Client: How do you cover a site that mixes oily patches with charged side chains, without stranding a charge against the oil? My target is a PadR family transcription regulator from Halobacterium, and my binder is a 94-residue helical minibinder.

Target: MSGETQSYPELPVSPRAVLPAFQMLSAPQRDTFVAVLQLVDDGTPPSGMRVVSRVERLGQPSSQQTIYRALSELQEYGYLRQFDGEGRAQQYVPTRNGVAAFWSAREMEARAVLS

Starting binder: MEEVDDILEIAREAIDEVYDLEESKNVNRKELLLKAKINKQKFRFLIRWAKLLQEKEESDDDDDDEDDDEDYDEIIEEMKEYEEEMEEVIERVQ

Computed backbone of the complex, before any changes:
């Protein structure tokens, strides 16, 4: 909400990657990851342009450049992986840790409503 | 394949959480209901993810046989059984 930089201790990064909590992602990063999950849920391979189109359908004013940056950042965080590159278009798949972080955040929200 | 292992691990952790809650002496009905409802969504998502992977393998070139993972039908059926089990838990608790 405020423009102030948050003062967090740096999290250690390991081969099993402790990724930031879903709630710590920026709005474009969260929207982009959700778009990937929605494409998977629809049975549609998540190409970069399909992710862009899906984010735009959510009504977010994110540019194509912003969404591709978010895709790259999500990969750096360990939320996404690019598919092996054998296809014609690059595809993005969620990782186990990314899916787990997303569902953990969803559980927190659901728990807050029920309590 | 890495994605298949991810799907199976997510599913087994999710189902084990519910089993552990049901076996505890202090069963919390609200927590069990929450976990079962979330797990239903998880298993449905995992089914669709597995189907997407299955369709991708099917559409690849015919000479890419070494990545024929015949477990997709088995995985999907396992996830469907877990989803049904979560429906039964929800009905019991409500």
């Amino acid at each position: 909400m405020s423009g102030e930089t948050q003062s967090y201790p740096e999290l250690p990064v390991s081969p099993r990657a402790v990724l930031p909590a879903f709630q710590m992602l920026s709005a474009p990063q969260r929207d982009t990851f959700v778009a990937v999950l929605q494409l998977v849920d629809d049975g549609t391979p998540p190409s970069g342009m399909r992710v862009v189109s899906r984010v735009e359908r959510l009504g977010q004013p994110s540019s194509q450049q912003t969404i591709y940056r978010a895709l790259s950042e999500l990969q750096e965080y360990g939320y996404l992986r690019q598919f092996d590159g054998e296809g014609r278009a690059q595809q993005y798949v969620p990782t186990r840790n990314g899916v787990a972080a997303f569902w953990s955040a969803r559980e927190m929200e659901a728990r807050a409503v029920l309590s | 394949m890495e994605e298949v292992d991810d799907i199976l691990e997510i599913a087994r952790e999710a189902i084990d959480e519910v089993y552990d809650l049901e076996e505890s002496k202090n069963v919390n009905r609200k927590e069990l209901l929450l976990k079962a409802k979330i797990n239903k969504q998880k298993f449905r998502f995992l089914i669709r993810w597995a189907k997407l992977l299955q369709e991708k393998e099917e559409s690849d070139d015919d000479d890419d046989d070494e990545d024929d993972d015949e477990d997709y039908d088995e995985i999907i059926e396992e996830m469907k059984e877990y989803e049904e089990e979560m429906e039964e838990v929800i009905e019991r608790v409500q």

Consultant: The binder's first helix brings acidic side chains to the target's Arg81 and Arg96, while its second runs past the target's Val40, Trp103 and Glu107. Every structure and binding outcome here comes from a model, not a measurement. Each variant is compared with the template, the best design so far.

Client: Help me understand how E2Q affects recognition of the target.

Consultant: Predicted recognition improves. At the start of the first helix, the binder's Glu2 forms a salt bridge with the target's Arg81, which glutamine only brushes. The contacts don't explain why giving up that bridge helps. E2Q joins the template.

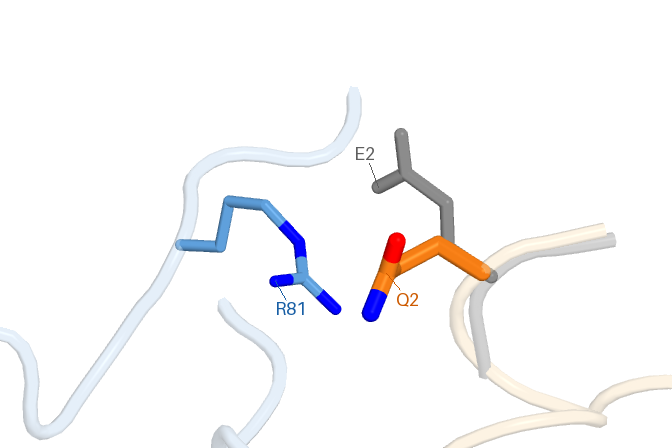
E2Q beside the target's Arg81, with the old side chain gray, the new one orange and target residues blue. Only one of the repeated predictions is pictured each time, with dashes for its possible hydrogen bonds; a bond that most other predictions lack is treated as absent in the text.

Client: Rate Q2V as positive, negative or null for affinity.

Consultant: Negative, the model suggests. Valine loses even glutamine's light touch on the target's Arg81. Short and branched near the backbone, it may lack the reach, and it generally suits helices less well. The binder keeps Gln2.

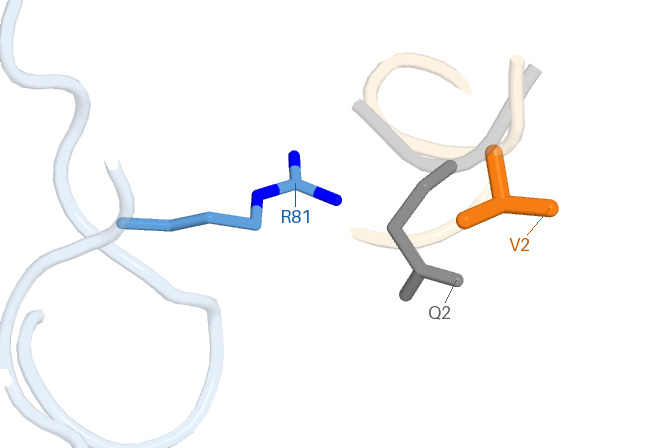
Q2V near the target's Arg81.

Client: Is the D6W variant an improvement over the template?

Consultant: No, it's predicted to be a long step backward. The binder's Asp6, in the first helix, pairs with the target's Arg81 and rests against Arg96. Tryptophan lies against the target's Thr95 and Arg96 but forfeits the salt bridge. Between these arginines, a small acid seems worth more than a broad ring.

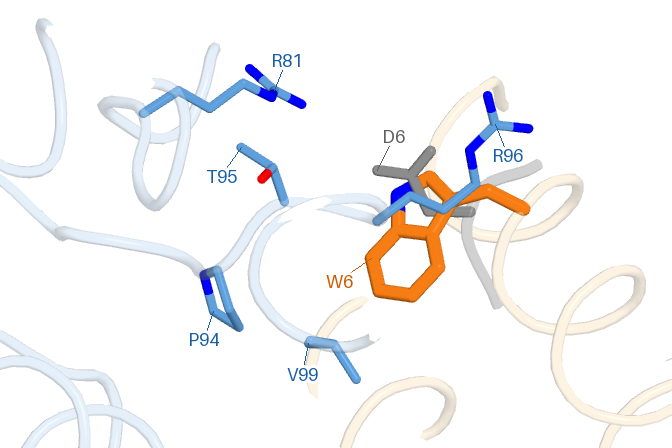
D6W among the target's Arg81, Thr95 and Arg96.

Client: What does E3T do to recognition?

Consultant: It suffers in the prediction. The binder's Glu3 bridges to the target's Arg81 and leans on Phe83. Threonine retains only a hydrogen bond to the arginine, so the lost charge and length probably both matter. Glu3 stays.

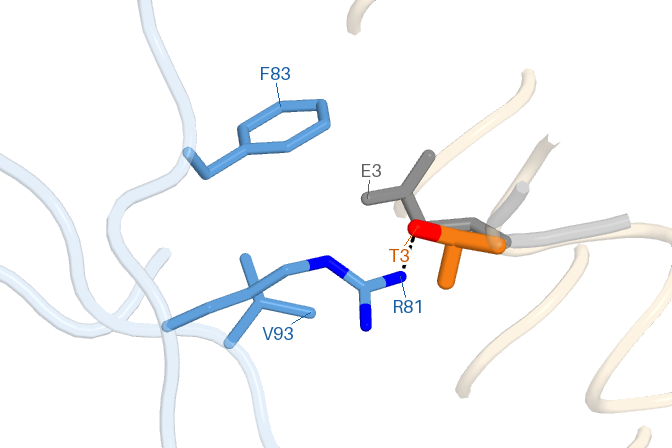
E3T with the target's Arg81, Phe83 and Val93.

Client: How would you rate K56L for affinity?

Consultant: Null, by the model's estimate. Late in the second helix, the binder's Lys56 lies against the target's Phe83. Leucine preserves that contact and adds the target's Pro45, though the binder's Glu3 slips off Phe83. With no net gain, the template is unchanged.

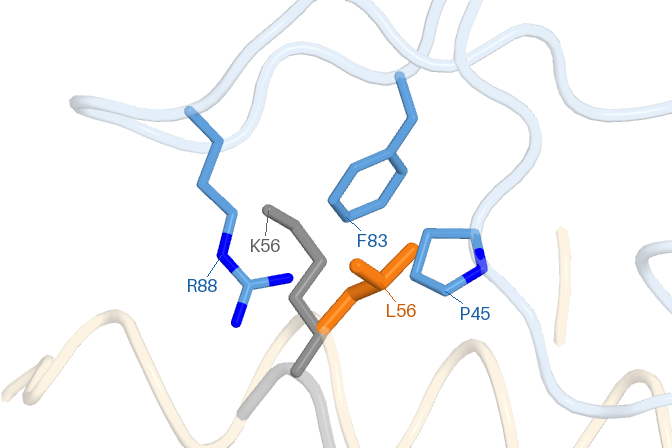
K56L beside the target's Pro45 and Phe83.

Client: Does combining E9L, E13R and L52F beat the template?

Consultant: No, it's a predicted step backward. Both first-helix mutations remove salt bridges to the target's Arg96: the binder's Leu9 still touches it, while Arg13 finds no lasting partner. In the second helix, Phe52 keeps the target's Val40 and Gly43 but trades Thr44 and Pro45 for Pro46. The binder's Asp6 also loses its bridge to the target's Arg81. Weaker charge pairing is a plausible cause, but no single mutation can be blamed.

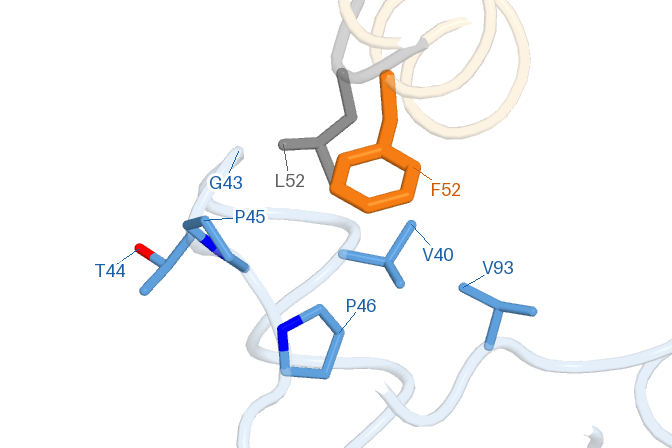
L52F with the target's Val40, Gly43, Thr44, Pro45 and Pro46.

Client: How does recognition respond to I10L?

Consultant: It improves greatly in the model. The binder's Ile10, in the first helix, touches the target's Arg96 and Val99; leucine extends that to Ala100 and Trp103. The binder's Phe45 and Leu46 also gain contacts, while its Ile38 and Gln41 leave the target's Trp103. Moving the branch one carbon outward apparently fits this nonpolar patch better. I10L enters the template.

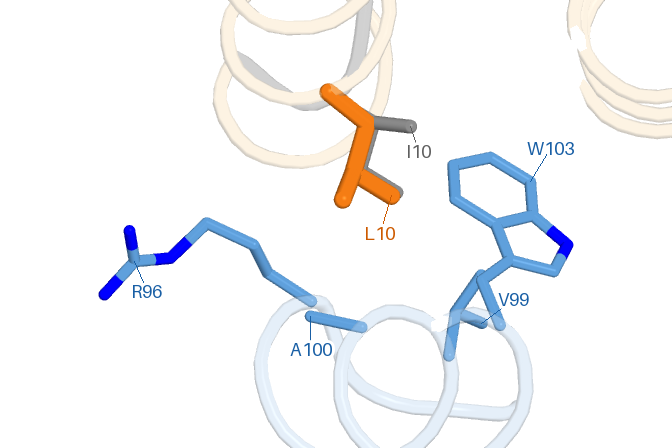
I10L against the target's Arg96, Val99, Ala100 and Trp103.

Client: Is L10K positive, negative or null for affinity?

Consultant: Strongly negative, as computed. Lysine holds none of leucine's contacts, the binder shifts position, and its Glu3 loses the bridge to the target's Arg81. A positive charge is probably unwelcome on an oily patch bordered by the target's Arg96. Leu10 remains.

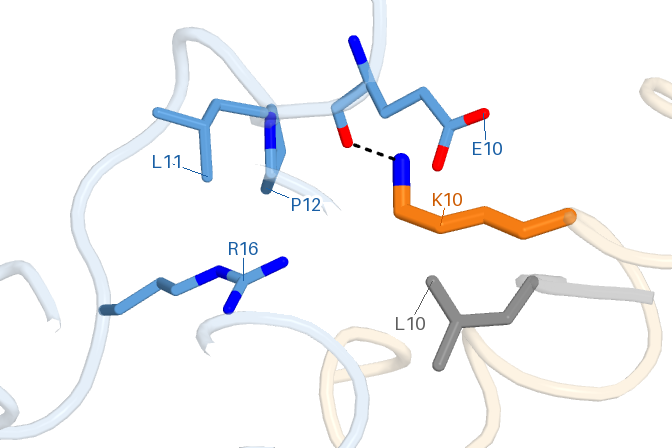
L10K with the old binder overlaid on the new pose, near the target's Glu10, Leu11, Pro12 and Arg16.

Client: Would L46E be an improvement on the template?

Consultant: No, the prediction is worse. The binder's Leu46, in the second helix, rests on the target's Trp103. Glutamate instead pairs with the target's Arg96, while the binder's Asp6 loses its hold on that arginine and Glu3 its bridge to Arg81. The new salt bridge seems to come at the expense of better interactions.

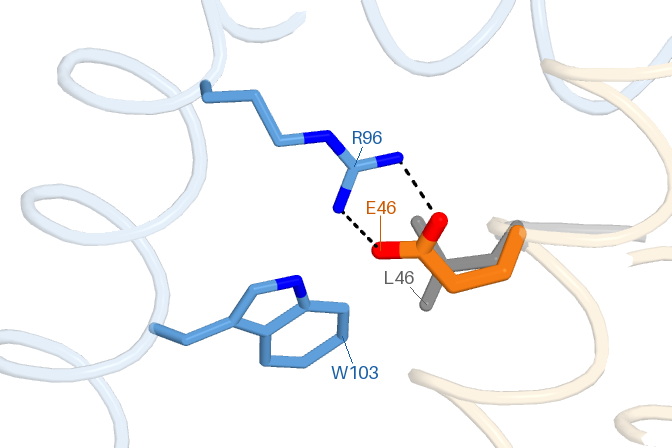
L46E with the target's Arg96 and Trp103.

Client: What effect has K56R on recognition?

Consultant: Predicted recognition looks essentially the same. Arginine lies against the target's Phe83 as lysine does, with the same charge and a similar flexible stem. The template keeps Lys56.

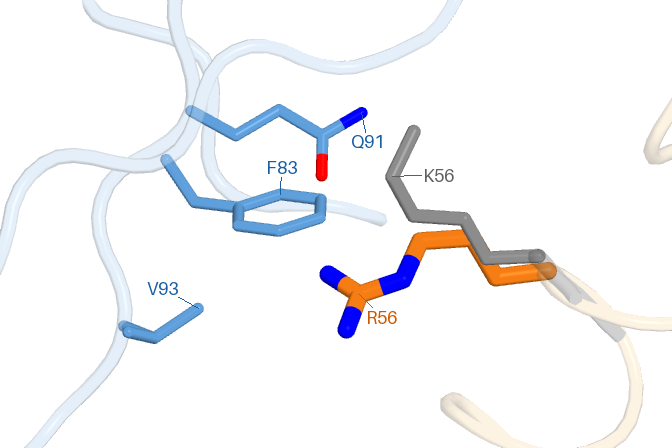
K56R near the target's Phe83, Gln91 and Val93.

Client: Give me an affinity rating for L52R.

Consultant: Most likely null, going by the model. The binder's Leu52 covers the target's loop at Gly43, Thr44 and Pro45, whereas arginine touches only Gly43. Other contacts come and go, possibly balancing out. This loop appears to tolerate a charged neighbour, but the mutation isn't adopted.

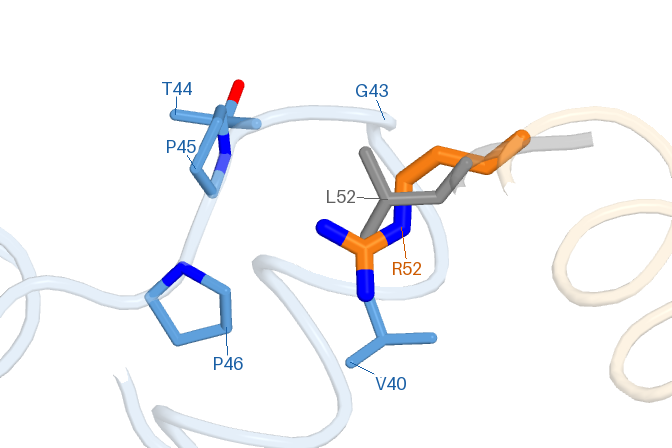
L52R beside the target's Gly43, Thr44 and Pro45.

Client: Is the variant with E3D, D6R and L10R better than the template?

Consultant: No, it's modelled as far worse. The binder shifts, and its Asp3 pairs with the target's Arg96 rather than Arg81. The binder's Arg6 faces the like charge of Arg96, its Arg10 has no stable contact, and its Glu9 and Glu13 lose their salt bridges. Repulsion and lost packing probably both contribute, though their shares can't be separated.

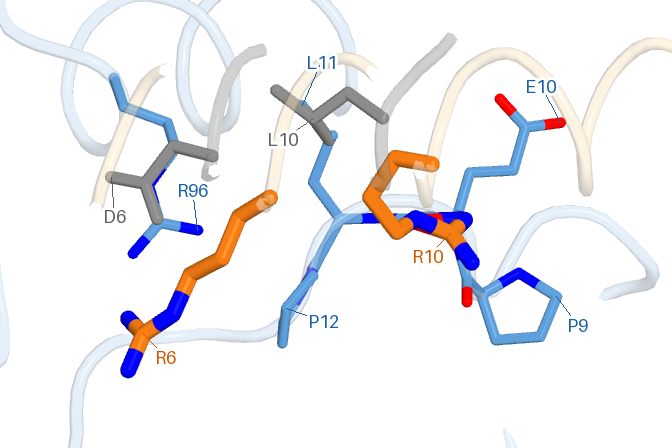
L10R and D6R with the old binder overlaid on the new pose, near the target's Pro9, Glu10, Leu11, Pro12 and Arg96.

Client: Can you explain what E31L means for recognition?

Consultant: Essentially no change is expected. Early in the second helix, the binder's Glu31 forms a salt bridge with the target's Arg111, and leucine lies against that same residue. Arginine offers a hydrocarbon stem as well as a charged tip, so either approach may serve. Glu31 stays.

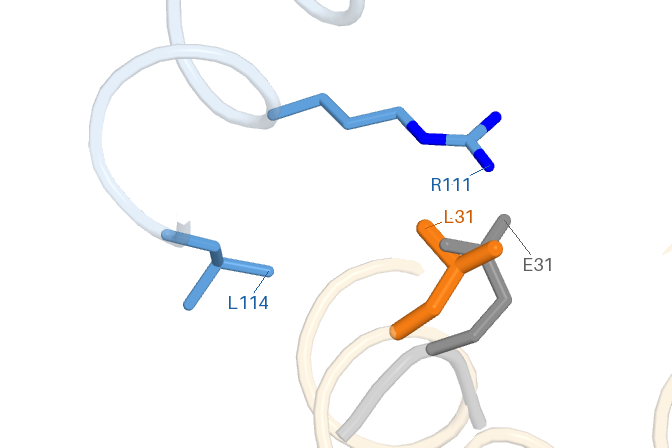
E31L by the target's Arg111 and Leu114.

Client: Where does F45I fall: positive, negative or null?

Consultant: Heavily negative for predicted affinity. From the second helix, the binder's Phe45 spans the target's Leu37, Val40, Asp41 and Val99. Isoleucine keeps only Asp41 and picks up Trp103, while the binder's Leu10 loses the target's Ala100 and Trp103. Being hydrophobic is apparently not enough; the ring's reach seems necessary, and Phe45 is retained.

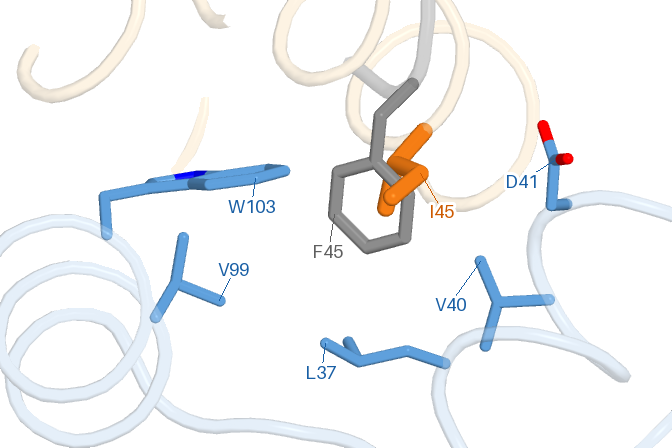
F45I among the target's Leu37, Val40, Asp41, Val99 and Trp103.

Client: Do L10V, W49R and D60E together improve on the template?

Consultant: No, they're a large step backward in the model, and the binder moves. Its shorter Val10 loses leucine's contacts. Its Trp49, in the second helix, covers the target's Val40, Pro94 and Val99; arginine there hydrogen-bonds to the Pro94 backbone but sits near the like-charged Arg81. In a binder loop, Glu60 escapes Asp60's proximity to the target's Glu86. I suspect the lost nonpolar packing, without being able to single out a mutation.

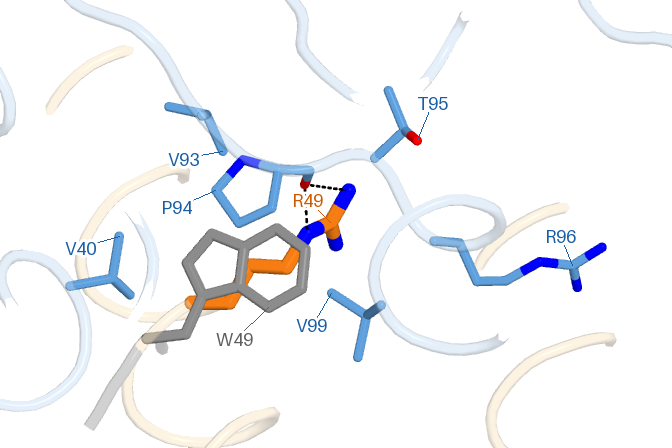
W49R with the target's Val40, Pro94, Arg96 and Val99.

Client: How is recognition affected by E13D, I38M and D67E together?

Consultant: The model says it improves. The binder's Asp13 preserves the salt bridge to the target's Arg96. In the second helix, Met38 keeps isoleucine's contact with the target's Glu107 and also reaches Arg106. Binder position 67, in the third helix, stays clear of the target either way. Methionine's longer reach may help, but the credit belongs to the set, and all of it enters the template.

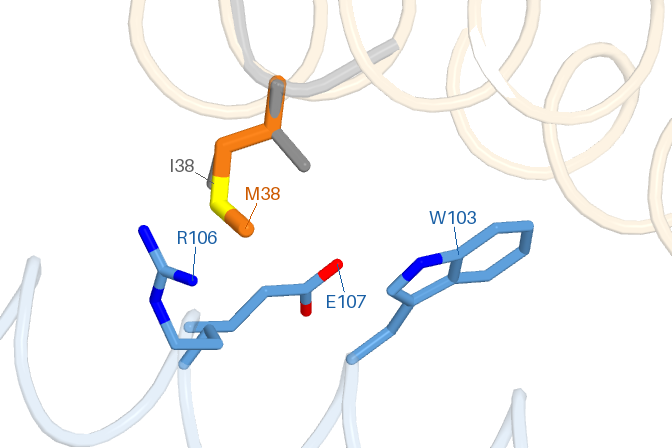
I38M near the target's Trp103, Arg106 and Glu107.

Client: And your rating of K56I for affinity?

Consultant: Null, according to the prediction. Isoleucine keeps the contact with the target's Phe83 but drops the hydrogen bond that lysine makes to Gln91 in this template. As with leucine and arginine, a hydrocarbon surface beside that ring seems sufficient. Lys56 remains.

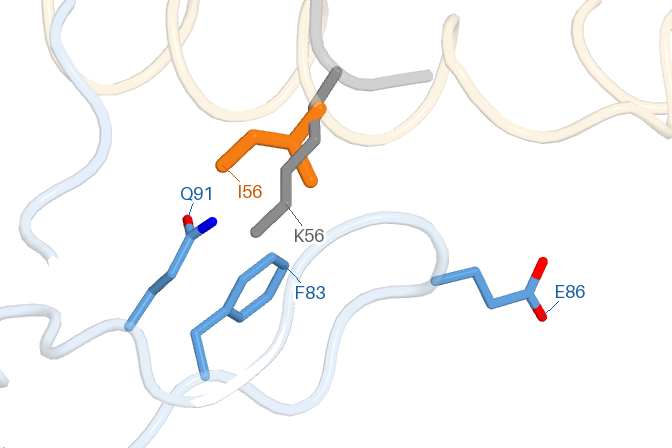
K56I with the target's Phe83, Glu86 and Gln91.

Client: Which design is best overall?

Consultant: The one carrying E2Q, I10L, E13D, I38M and D67E. It is predicted to bind far better than the starting design, and its interface is modelled with confidence.

Final binder: MQEVDDILELARDAIDEVYDLEESKNVNRKELLLKAKMNKQKFRFLIRWAKLLQEKEESDDDDDDEEDDEDYDEIIEEMKEYEEEMEEVIERVQ

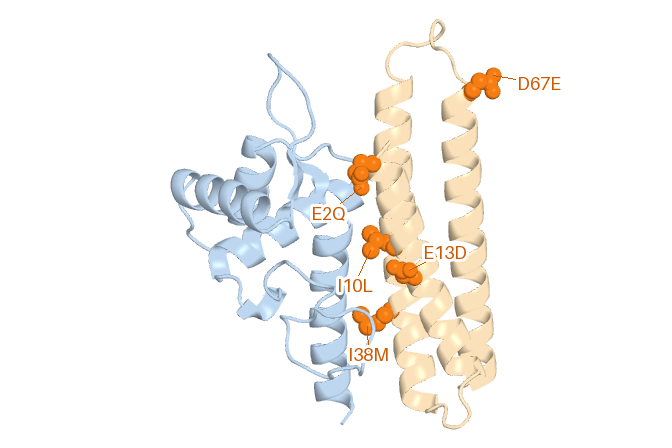
The final complex, with the target pale blue, the binder pale orange and side chains that differ from the start as orange spheres.

Client: So what does this target want from a binder?

Consultant: The predictions favor a well-fitted nonpolar centre flanked by acids. On the binder, that means leucine at position 10 against the target's Val99, Ala100 and Trp103, phenylalanine at 45 over Leu37, Val40 and Val99, and leucine at 46 on Trp103. The binder's Trp49 and Met38 probably contribute, though neither is changed alone.

Around that centre, the models favor acids at binder positions 3 and 6 for the target's Arg81, and probably at 9 and 13 for Arg96, with neutral glutamine at 2. Binder positions 31, 52 and 56 appear more forgiving. The predictions argue against positive charge near those target arginines, bulk in place of Asp6, charge at binder positions 10 and 46, and branched substitutes that reach less of the nonpolar patch.